Designing a nanobody against an acyl carrier protein

How can a binder cover a greasy patch that is surrounded by negative charge? The site on this acyl carrier protein from Rhodoblastus sets exposed isoleucine, valine and methionine side chains among glutamates and aspartates, beside a loop that offers a tyrosine and open backbone groups. Burying the hydrocarbon is favorable, but acids that lose their water need new partners.

The target sequence is: MTSVPNDQQAMIDEILDVIATEGMIPRDKLQDEATIESLGLKSIDLVMILTAIEEKFDVYIPMDGSFQEAKDLKGLVEAISDHILKEKTAK

The starting nanobody is: QVQLVESGGGLVQPGGSLRLSCAASRSIENVDSSGWYRQAPGKERESVASHRRGRGIRYADSVKGRFTISRDNAKNTVYLQMNSLKPEDTAVYYCTTFNRELRELSWGQGTQVTVSS

Modelled complex:
Amino acid sequence: MTSVPNDQQAMIDEILDVIATEGMIPRDKLQDEATIESLGLKSIDLVMILTAIEEKFDVYIPMDGSFQEAKDLKGLVEAISDHILKEKTAK
Amino acid sequence: QVQLVESGGGLVQPGGSLRLSCAASRSIENVDSSGWYRQAPGKERESVASHRRGRGIRYADSVKGRFTISRDNAKNTVYLQMNSLKPEDTAVYYCTTFNRELRELSWGQGTQVTVSS
Repeated sequence: MTSVPNDQQAMIDEILDVIATEGMIPRDKLQDEATIESLGLKSIDLVMILTAIEEKFDVYIPMDGSFQEAKDLKGLVEAISDHILKEKTAK
Repeated sequence: QVQLVESGGGLVQPGGSLRLSCAASRSIENVDSSGWYRQAPGKERESVASHRRGRGIRYADSVKGRFTISRDNAKNTVYLQMNSLKPEDTAVYYCTTFNRELRELSWGQGTQVTVSS
């Protein structure tokens, strides 16, 4: 259950690149066990990240509290990836 | 930072209409997004309507065709026209704006909408 489709892994890598860029975080600090707190990400950073994701993937992302409630990087990336896939499937 | 004040909520019968207003303390001409969220007791807050500059307007499926978001930049006000209201629309409605360049995310205090006979 650790394998992801090739295009989904590319999407996850792109999401991580956006997080690094918008959060001003070195890419090598983006480890699965990192927490939102340990990375120094605040609410405004998350909104900046989600806005950049909307632009990159041409999708709509609600800026509600569900993304703001992610506790760690893995949870945030999974939530974003799942949302993008749902948007693309519904098209 | 921008202060947002919602108004126009109240008690209305099913099938009725309300127009919510969201007055901003400064210009909202350059915000990247503006929108309305709602939260019913015991439920998660959900997006109702949003406008992303350059990307258009989106509505929740539950309100499509009944609600219309608009704004008046000269008055620094965002509106939500709510028609054909249903009991499930009962919630506190919040206005929000986001200015990417200024890194400003603002929320209003909310206005109660109650749809009941």

All structures here are computer models, and each effect on binding is predicted from them rather than measured. Each trial makes substitutions in the template, the best nanobody so far. Residues are numbered sequentially along each chain, not by an antibody scheme, and CDR1 to CDR3 are the nanobody's variable loops.

1. Problem: In CDR3, Phe98 rests against target Ile44, Val47, Met48 and Thr51, while Arg103 touches target Ile44 and Met48 and forms a salt bridge with Asp45. What do Phe98→Trp and Arg103→Leu do? Solution: The variant is predicted to bind far worse, and it has no reliable placement on the target. The larger ring may crowd the patch and leucine cannot pair with an acid, but either could be responsible.

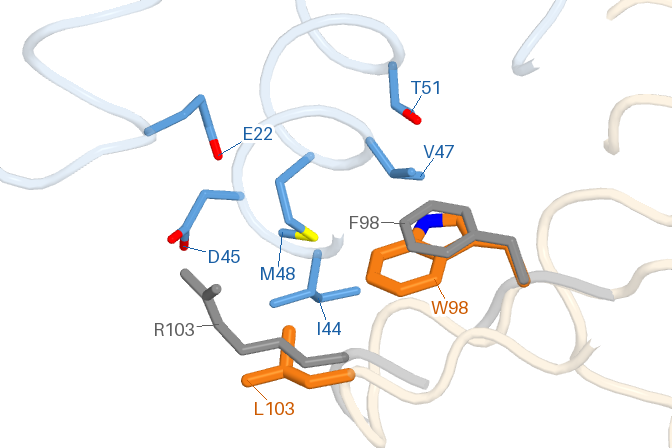
Phe98→Trp and Arg103→Leu are overlaid on the template's pose near target Ile44, Asp45 and Met48, with old side chains gray, new ones orange and target residues blue. Only one of the repeated predictions is pictured each time, with dashes for its possible hydrogen bonds; the description keeps to bonds found in a majority of the models.

2. Problem: What if Arg103→Phe alone puts a ring where arginine meets target Ile44, Met48 and Asp45? Solution: This design is predicted to bind far worse. Its contacts are uncertain, but the loss belongs to position 103, where a rigid, neutral ring probably suits the acidic rim less than a flexible cation does.

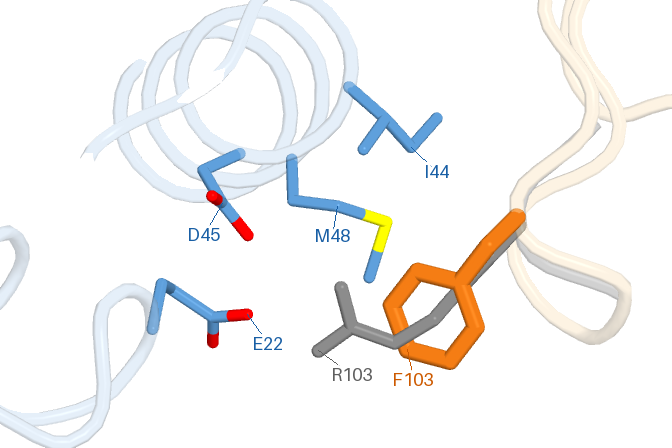
Arg103→Phe is overlaid on the template's pose beside target Ile44, Asp45 and Met48.

3. Problem: Ser50 in CDR2 hydrogen bonds to target Tyr60, and Arg103 pairs with target Asp45. How do Ser50→Asn and Arg103→Lys fare? Solution: Predicted binding is about the same, so the template stays. Asn50 only grazes Tyr60, and Lys103 keeps just the contact with target Met48. Positive charge near the rim may matter more than that particular salt bridge.

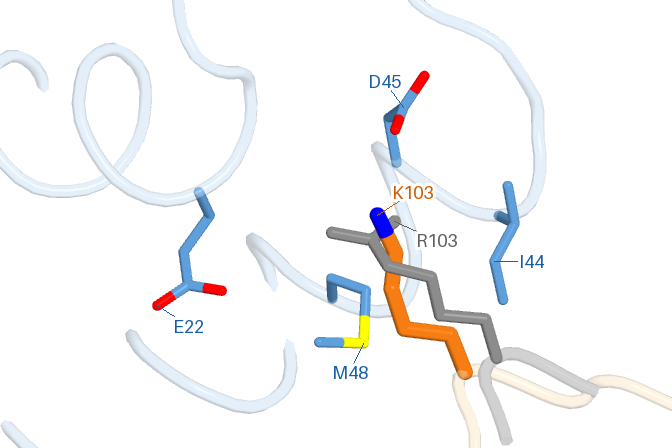
Arg103→Lys is shown with target Ile44, Asp45 and Met48.

4. Problem: Arg55 in CDR2 pairs with target Asp58 and hydrogen bonds to the backbone of Glu54 and Val59, while the binder's Phe98 covers the greasy patch. What follows from Arg55→Ile and Phe98→Arg? Solution: The result is predicted to bind far worse, with no dependable pose. Plausibly both side chains are mismatched, with hydrocarbon facing polar groups and charge facing hydrocarbon.

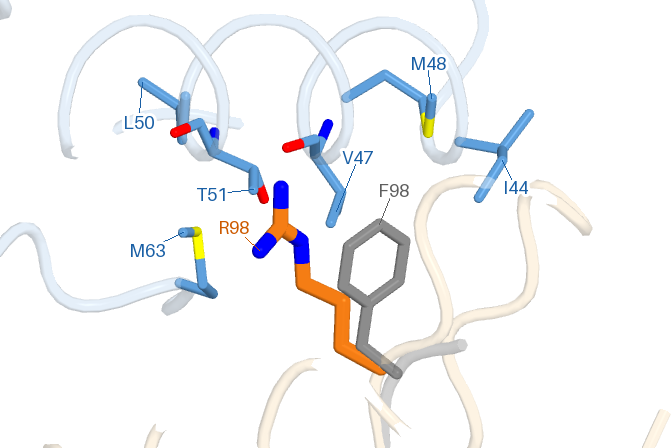
Phe98→Arg is laid onto the template's pose near target Val47, Met48 and Thr51.

5. Problem: Binder residues Phe98 and Arg103 both touch target Ile44 and Met48. What happens with the smaller side chains of Phe98→Leu and Arg103→Asn? Solution: The nanobody is predicted to bind worse. Its position is unresolved, so thinner coverage of the patch and the missing charge are only possible causes.

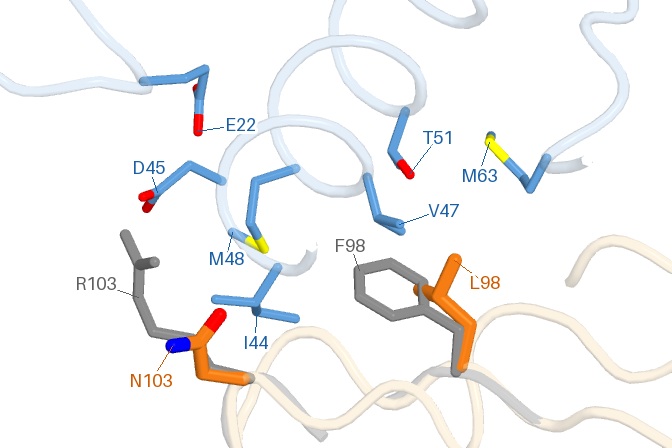
Phe98→Leu and Arg103→Asn are overlaid on the template's pose by target Ile44, Asp45 and Met48.

6. Problem: Arg100 in CDR3 forms salt bridges with target Glu22 and Glu55 and lies against Met48 and Thr51, while the binder's Arg55 reaches target Asp58. What about Arg55→Lys with Arg100→Asp? Solution: Together they give a design predicted to bind far worse. No trustworthy pose emerges. Lysine preserves its position's charge, so the likelier cause is an aspartate facing the target's glutamates.

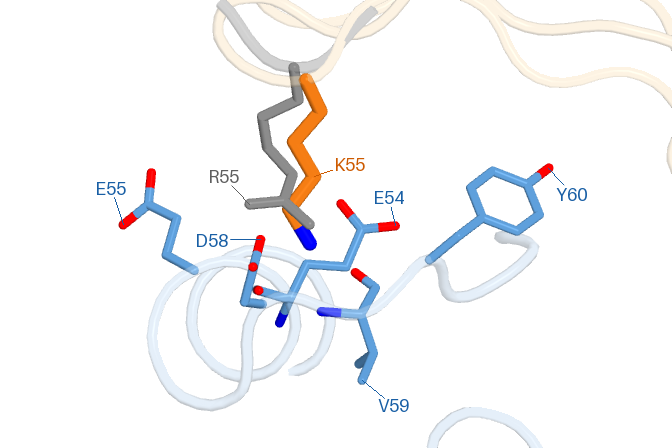
Arg55→Lys is laid onto the template's pose near target Glu54, Asp58 and Val59.

7. Problem: Arg52 in CDR2 pairs with target Glu54, leans on Tyr60 and hydrogen bonds to the Ile61 backbone. How does Arg52→Thr fare alongside Phe98→Ile at the greasy patch? Solution: This variant is predicted to bind far worse, and its contacts cannot be assigned. Threonine probably lacks the reach and charge for Glu54, and branched isoleucine may fit less well than a flat ring.

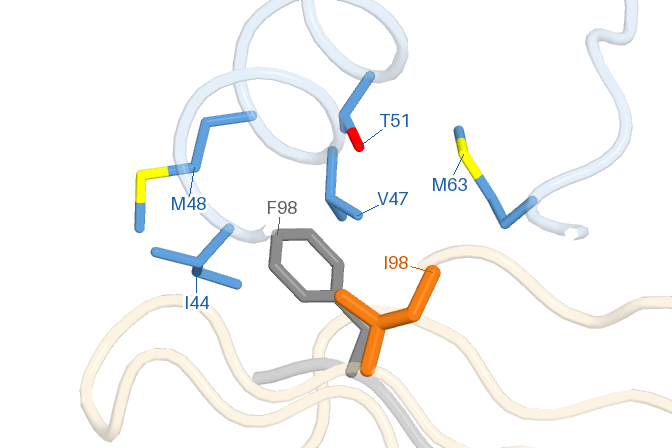
Phe98→Ile appears with target Ile44, Val47, Met48 and Thr51.

8. Problem: Arg55 engages target Asp58 and nearby backbone, and Phe98 sits against target Val47 and Met48. What comes of Arg55→Leu and Phe98→Tyr? Solution: The design is predicted to bind far worse and lacks a convincing pose. Leucine cannot make the polar contacts, and tyrosine's hydroxyl may be costly to bury.

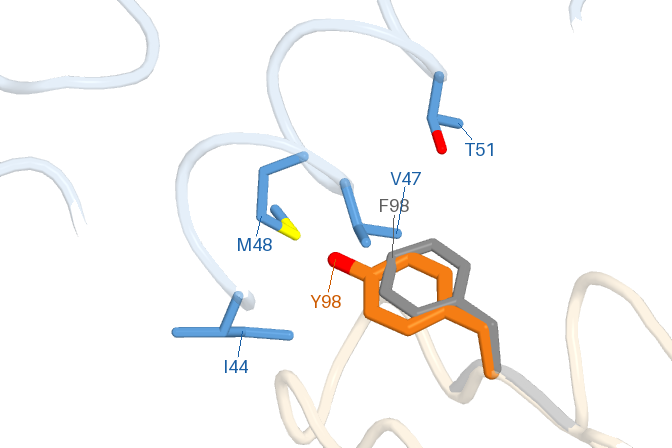
Phe98→Tyr is overlaid on the template's pose beside target Val47, Met48 and Thr51.

9. Problem: Arg55 pairs with target Asp58, and Arg100 with target Glu22 and Glu55. What do Arg55→Pro and Arg100→Lys change? Solution: With both, the nanobody is predicted to bind worse. Its placement is uncertain. Proline removes a charge and may bend CDR2, while lysine may span the glutamates less well than arginine.

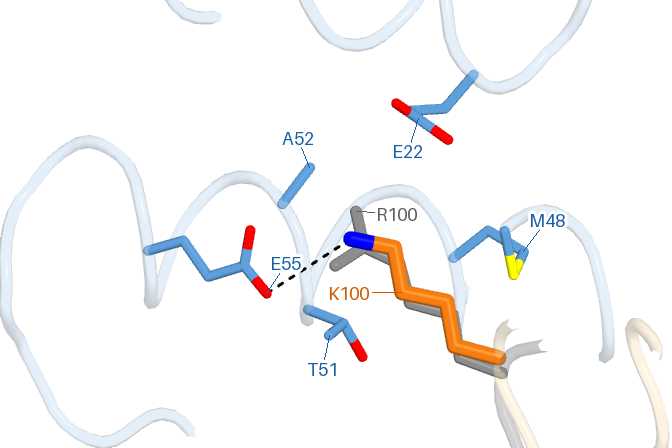
Arg100→Lys is shown with target Glu22, Met48, Thr51 and Glu55.

10. Problem: The binder's Phe98 and Arg100 share target Met48 and Thr51. How does the site respond to Phe98→Leu and Arg100→Phe? Solution: This combination is predicted to bind far worse, without a settled pose. A ring at position 100 might mimic arginine's packing, but would presumably leave target Glu22 and Glu55 without a partner.

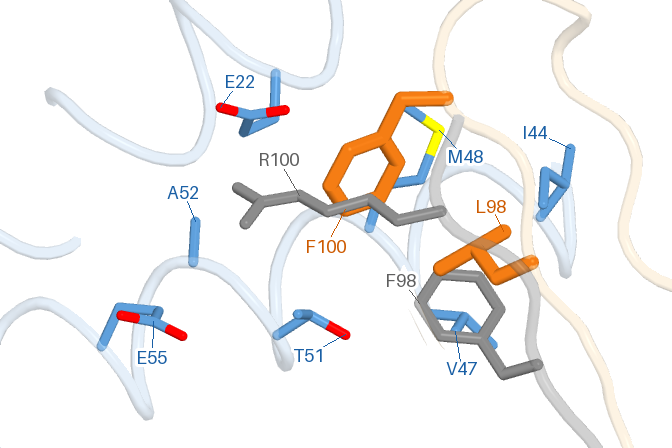
Phe98→Leu and Arg100→Phe appear near target Glu22, Met48, Thr51 and Glu55.

11. Problem: What does Arg100→Glu do alone, at the position that pairs with target Glu22 and Glu55? Solution: The variant is predicted to bind far worse. No reliable contacts can be read, but repulsion between acids is the natural inference, and it also fits the aspartate in trial 6.

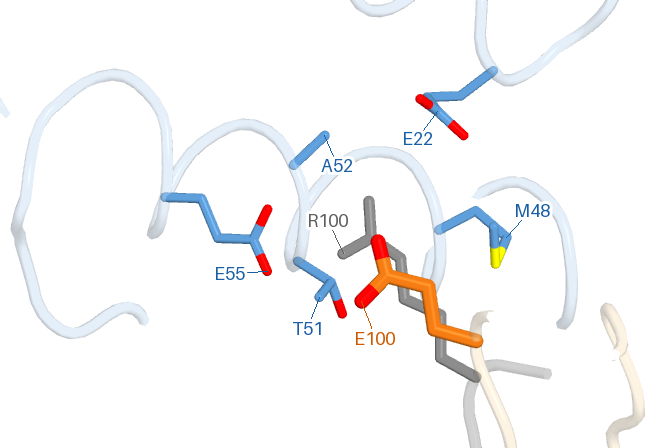
Arg100→Glu is drawn with target Glu22, Thr51 and Glu55.

12. Problem: Glu29 and Ser34 in CDR1 have no lasting contact with the target. What is the effect of Glu29→Leu and Ser34→Ile? Solution: Predicted binding is essentially unchanged, and neither is kept. The new side chains make no steady contact either. Elsewhere, Arg58 loses its salt bridge to target Glu87 and Arg103 leaves target Ile44, suggesting that those contacts are dispensable.

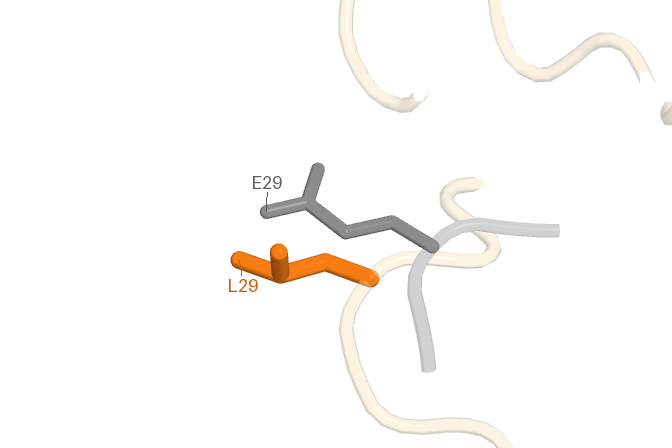
Glu29→Leu is shown with no target residue close enough to draw.

13. Problem: Ser33 in CDR1 has no steady partner, while Arg58 in CDR2 touches target Tyr60 and pairs with Glu87. What happens with Ser33→Arg and Arg58→His? Solution: The design is predicted to bind better and becomes the template. Arg33 forms a salt bridge with target Glu54, hydrogen bonds to the Ile61 backbone and touches Met63, while the binder's His58 retains the Tyr60 contact. Binder Arg52 gives up its own bond to Ile61, and both it and Arg55 stop packing against Glu54. Arg33's reach probably explains the gain, though it is not tested alone.

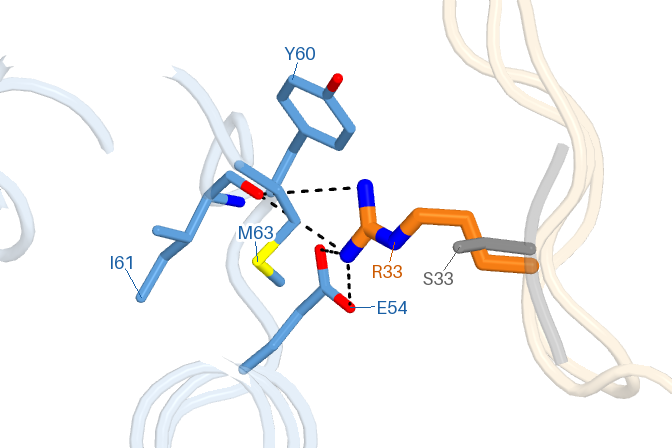
Ser33→Arg appears with target Glu54, Tyr60, Ile61 and Met63.

14. Problem: Arg55 now pairs with target Asp58 and hydrogen bonds to the Glu54 backbone. What does Arg55→Lys do by itself? Solution: The lysine version is predicted to bind better and is carried forward. Lys55 keeps only the salt bridge. In the framework, Tyr37 gains a hydrogen bond to the backbone of target Pro62, and Ser47 shifts its packing from target Tyr60 to Pro62. Binder Ser50 gains a hydrogen bond to Tyr60. The smaller cation may let its neighbors settle, and the result points further toward Arg100→Asp as the trouble in trial 6.

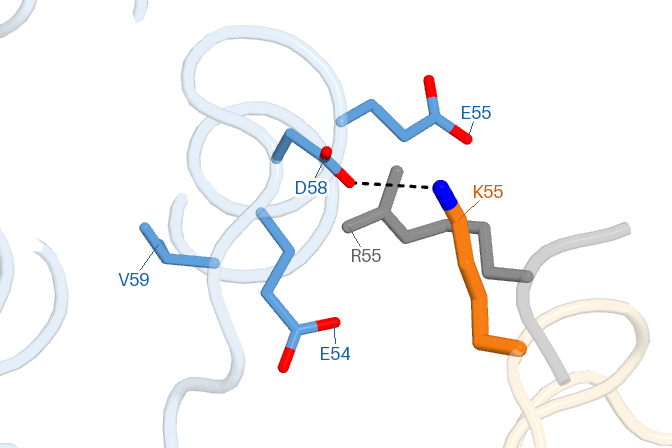
Arg55→Lys is shown beside target Glu54, Asp58 and Val59.

15. Problem: Ser50 hydrogen bonds to target Tyr60, and Phe98 spans target Ile44, Val47, Met48 and Thr51. How do Ser50→Arg and Phe98→Met compare? Solution: They yield a nanobody predicted to bind far worse. Arg50 pairs with target Glu54 and touches Tyr60, but the binder's Met98 reaches only Met48 and Thr51. Binder Arg33, Tyr37 and Arg52 each lose a hydrogen bond to the target backbone. Crowding at the loop, reduced coverage of the patch, or both may outweigh the new salt bridge.

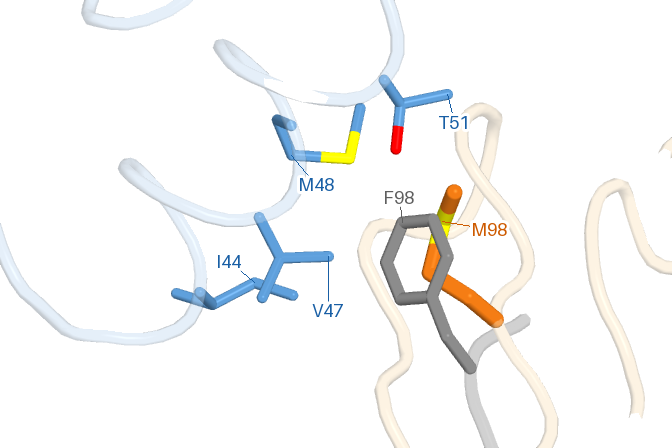
Phe98→Met is drawn with target Ile44, Val47, Met48 and Thr51.

16. Problem: Leu105 in CDR3 touches target Ser43 and Val47, and Ser50 bonds to target Tyr60. What results from Ser50→Asp and Leu105→Phe? Solution: Predicted to bind better, this variant becomes the template. Asp50 both hydrogen bonds to Tyr60 and packs against it, while Phe105 spans target Val47 and Met63. Binder Ser47 shifts back from target Pro62 to Tyr60, and binder Tyr37 and Arg52 lose backbone bonds to target Pro62 and Val59, respectively. The ring may help by linking helix and loop, and aspartate may suit the binder's nearby arginines, but their effects cannot be separated.

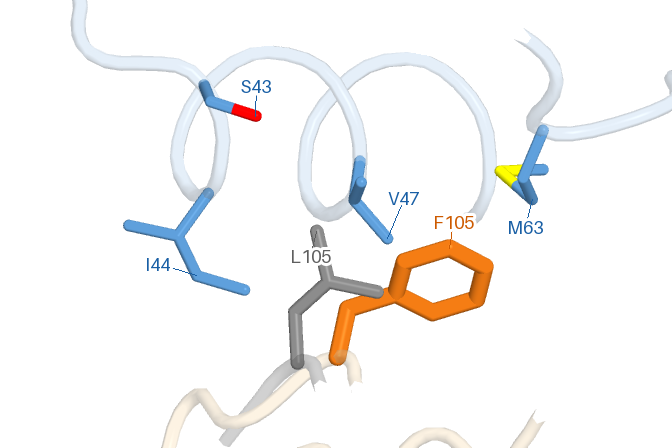
Leu105→Phe appears with target Ser43, Val47 and Met63.

17. Problem: Neither Ser34 in CDR1 nor Gly56 in CDR2 consistently touches the target. What do Ser34→Thr and Gly56→Pro do? Solution: The nanobody is predicted to bind better, and both substitutions are kept. Neither new residue makes a steady contact. Binder Arg52 regains its bond to the backbone of target Val59, while Ser47 stops packing against target Tyr60. The contacts do not clearly explain the gain, although stiffer loops might.

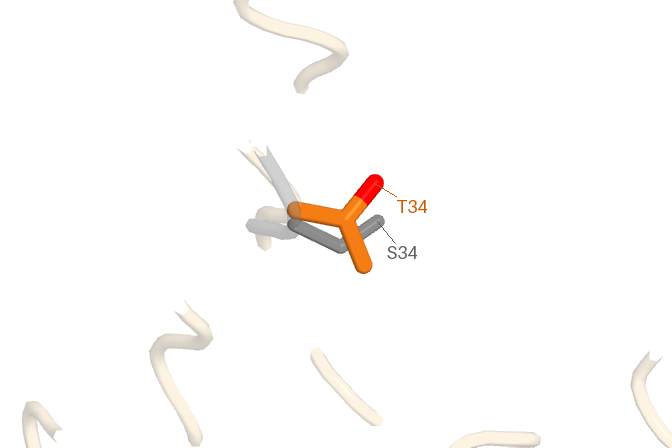
Ser34→Thr is shown with no target residue near enough to draw.

The best design overall comes from trial 17 and is predicted to bind far better than the start, with a confidently modelled interface. It carries Ser33→Arg, Ser34→Thr, Ser50→Asp, Arg55→Lys, Gly56→Pro, Arg58→His and Leu105→Phe.

Its sequence is: QVQLVESGGGLVQPGGSLRLSCAASRSIENVDRTGWYRQAPGKERESVADHRRGKPIHYADSVKGRFTISRDNAKNTVYLQMNSLKPEDTAVYYCTTFNRELREFSWGQGTQVTVSS

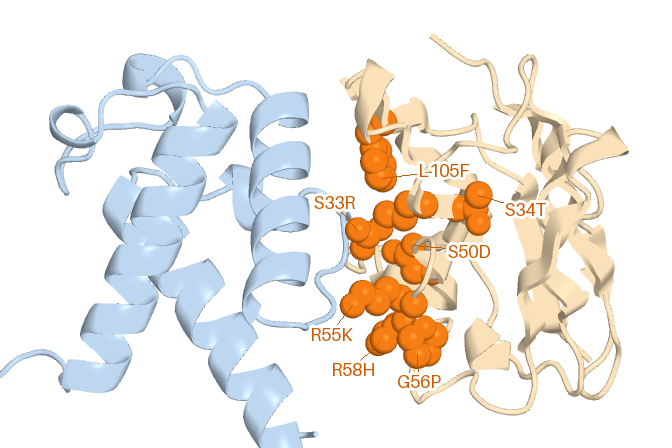
The final complex shows the target in pale blue and the binder in pale orange, with side chains that differ from the start as orange spheres.

What does this target want from a binder? The predictions favor aromatic rings on the greasy patch and long cations around it. Binder Phe98 covers target Val47, Met48 and Thr51, and binder Phe105 extends that cover to target Met63. Every variant replacing Phe98 is predicted to bind worse, although each also carries another substitution. Around the rim, binder Arg33 and Arg52 meet target Glu54, Lys55 meets target Asp58, Arg100 meets target Glu55, and Arg103 meets target Asp45. Lysine is favored over arginine at binder position 55 and appears tolerated at 103.

Along the target's loop, the predictions favor compact polar side chains around Tyr60, supplied by binder Ser47, Asp50 and His58, together with hydrogen bonds to the target backbone from binder Arg33, Tyr37 and Arg52. They argue most directly against an acid at binder position 100 and a neutral ring at 103. Paired substitutions add more tentative warnings against removing the charge at 52 or 55, or placing a bulky cation at 50.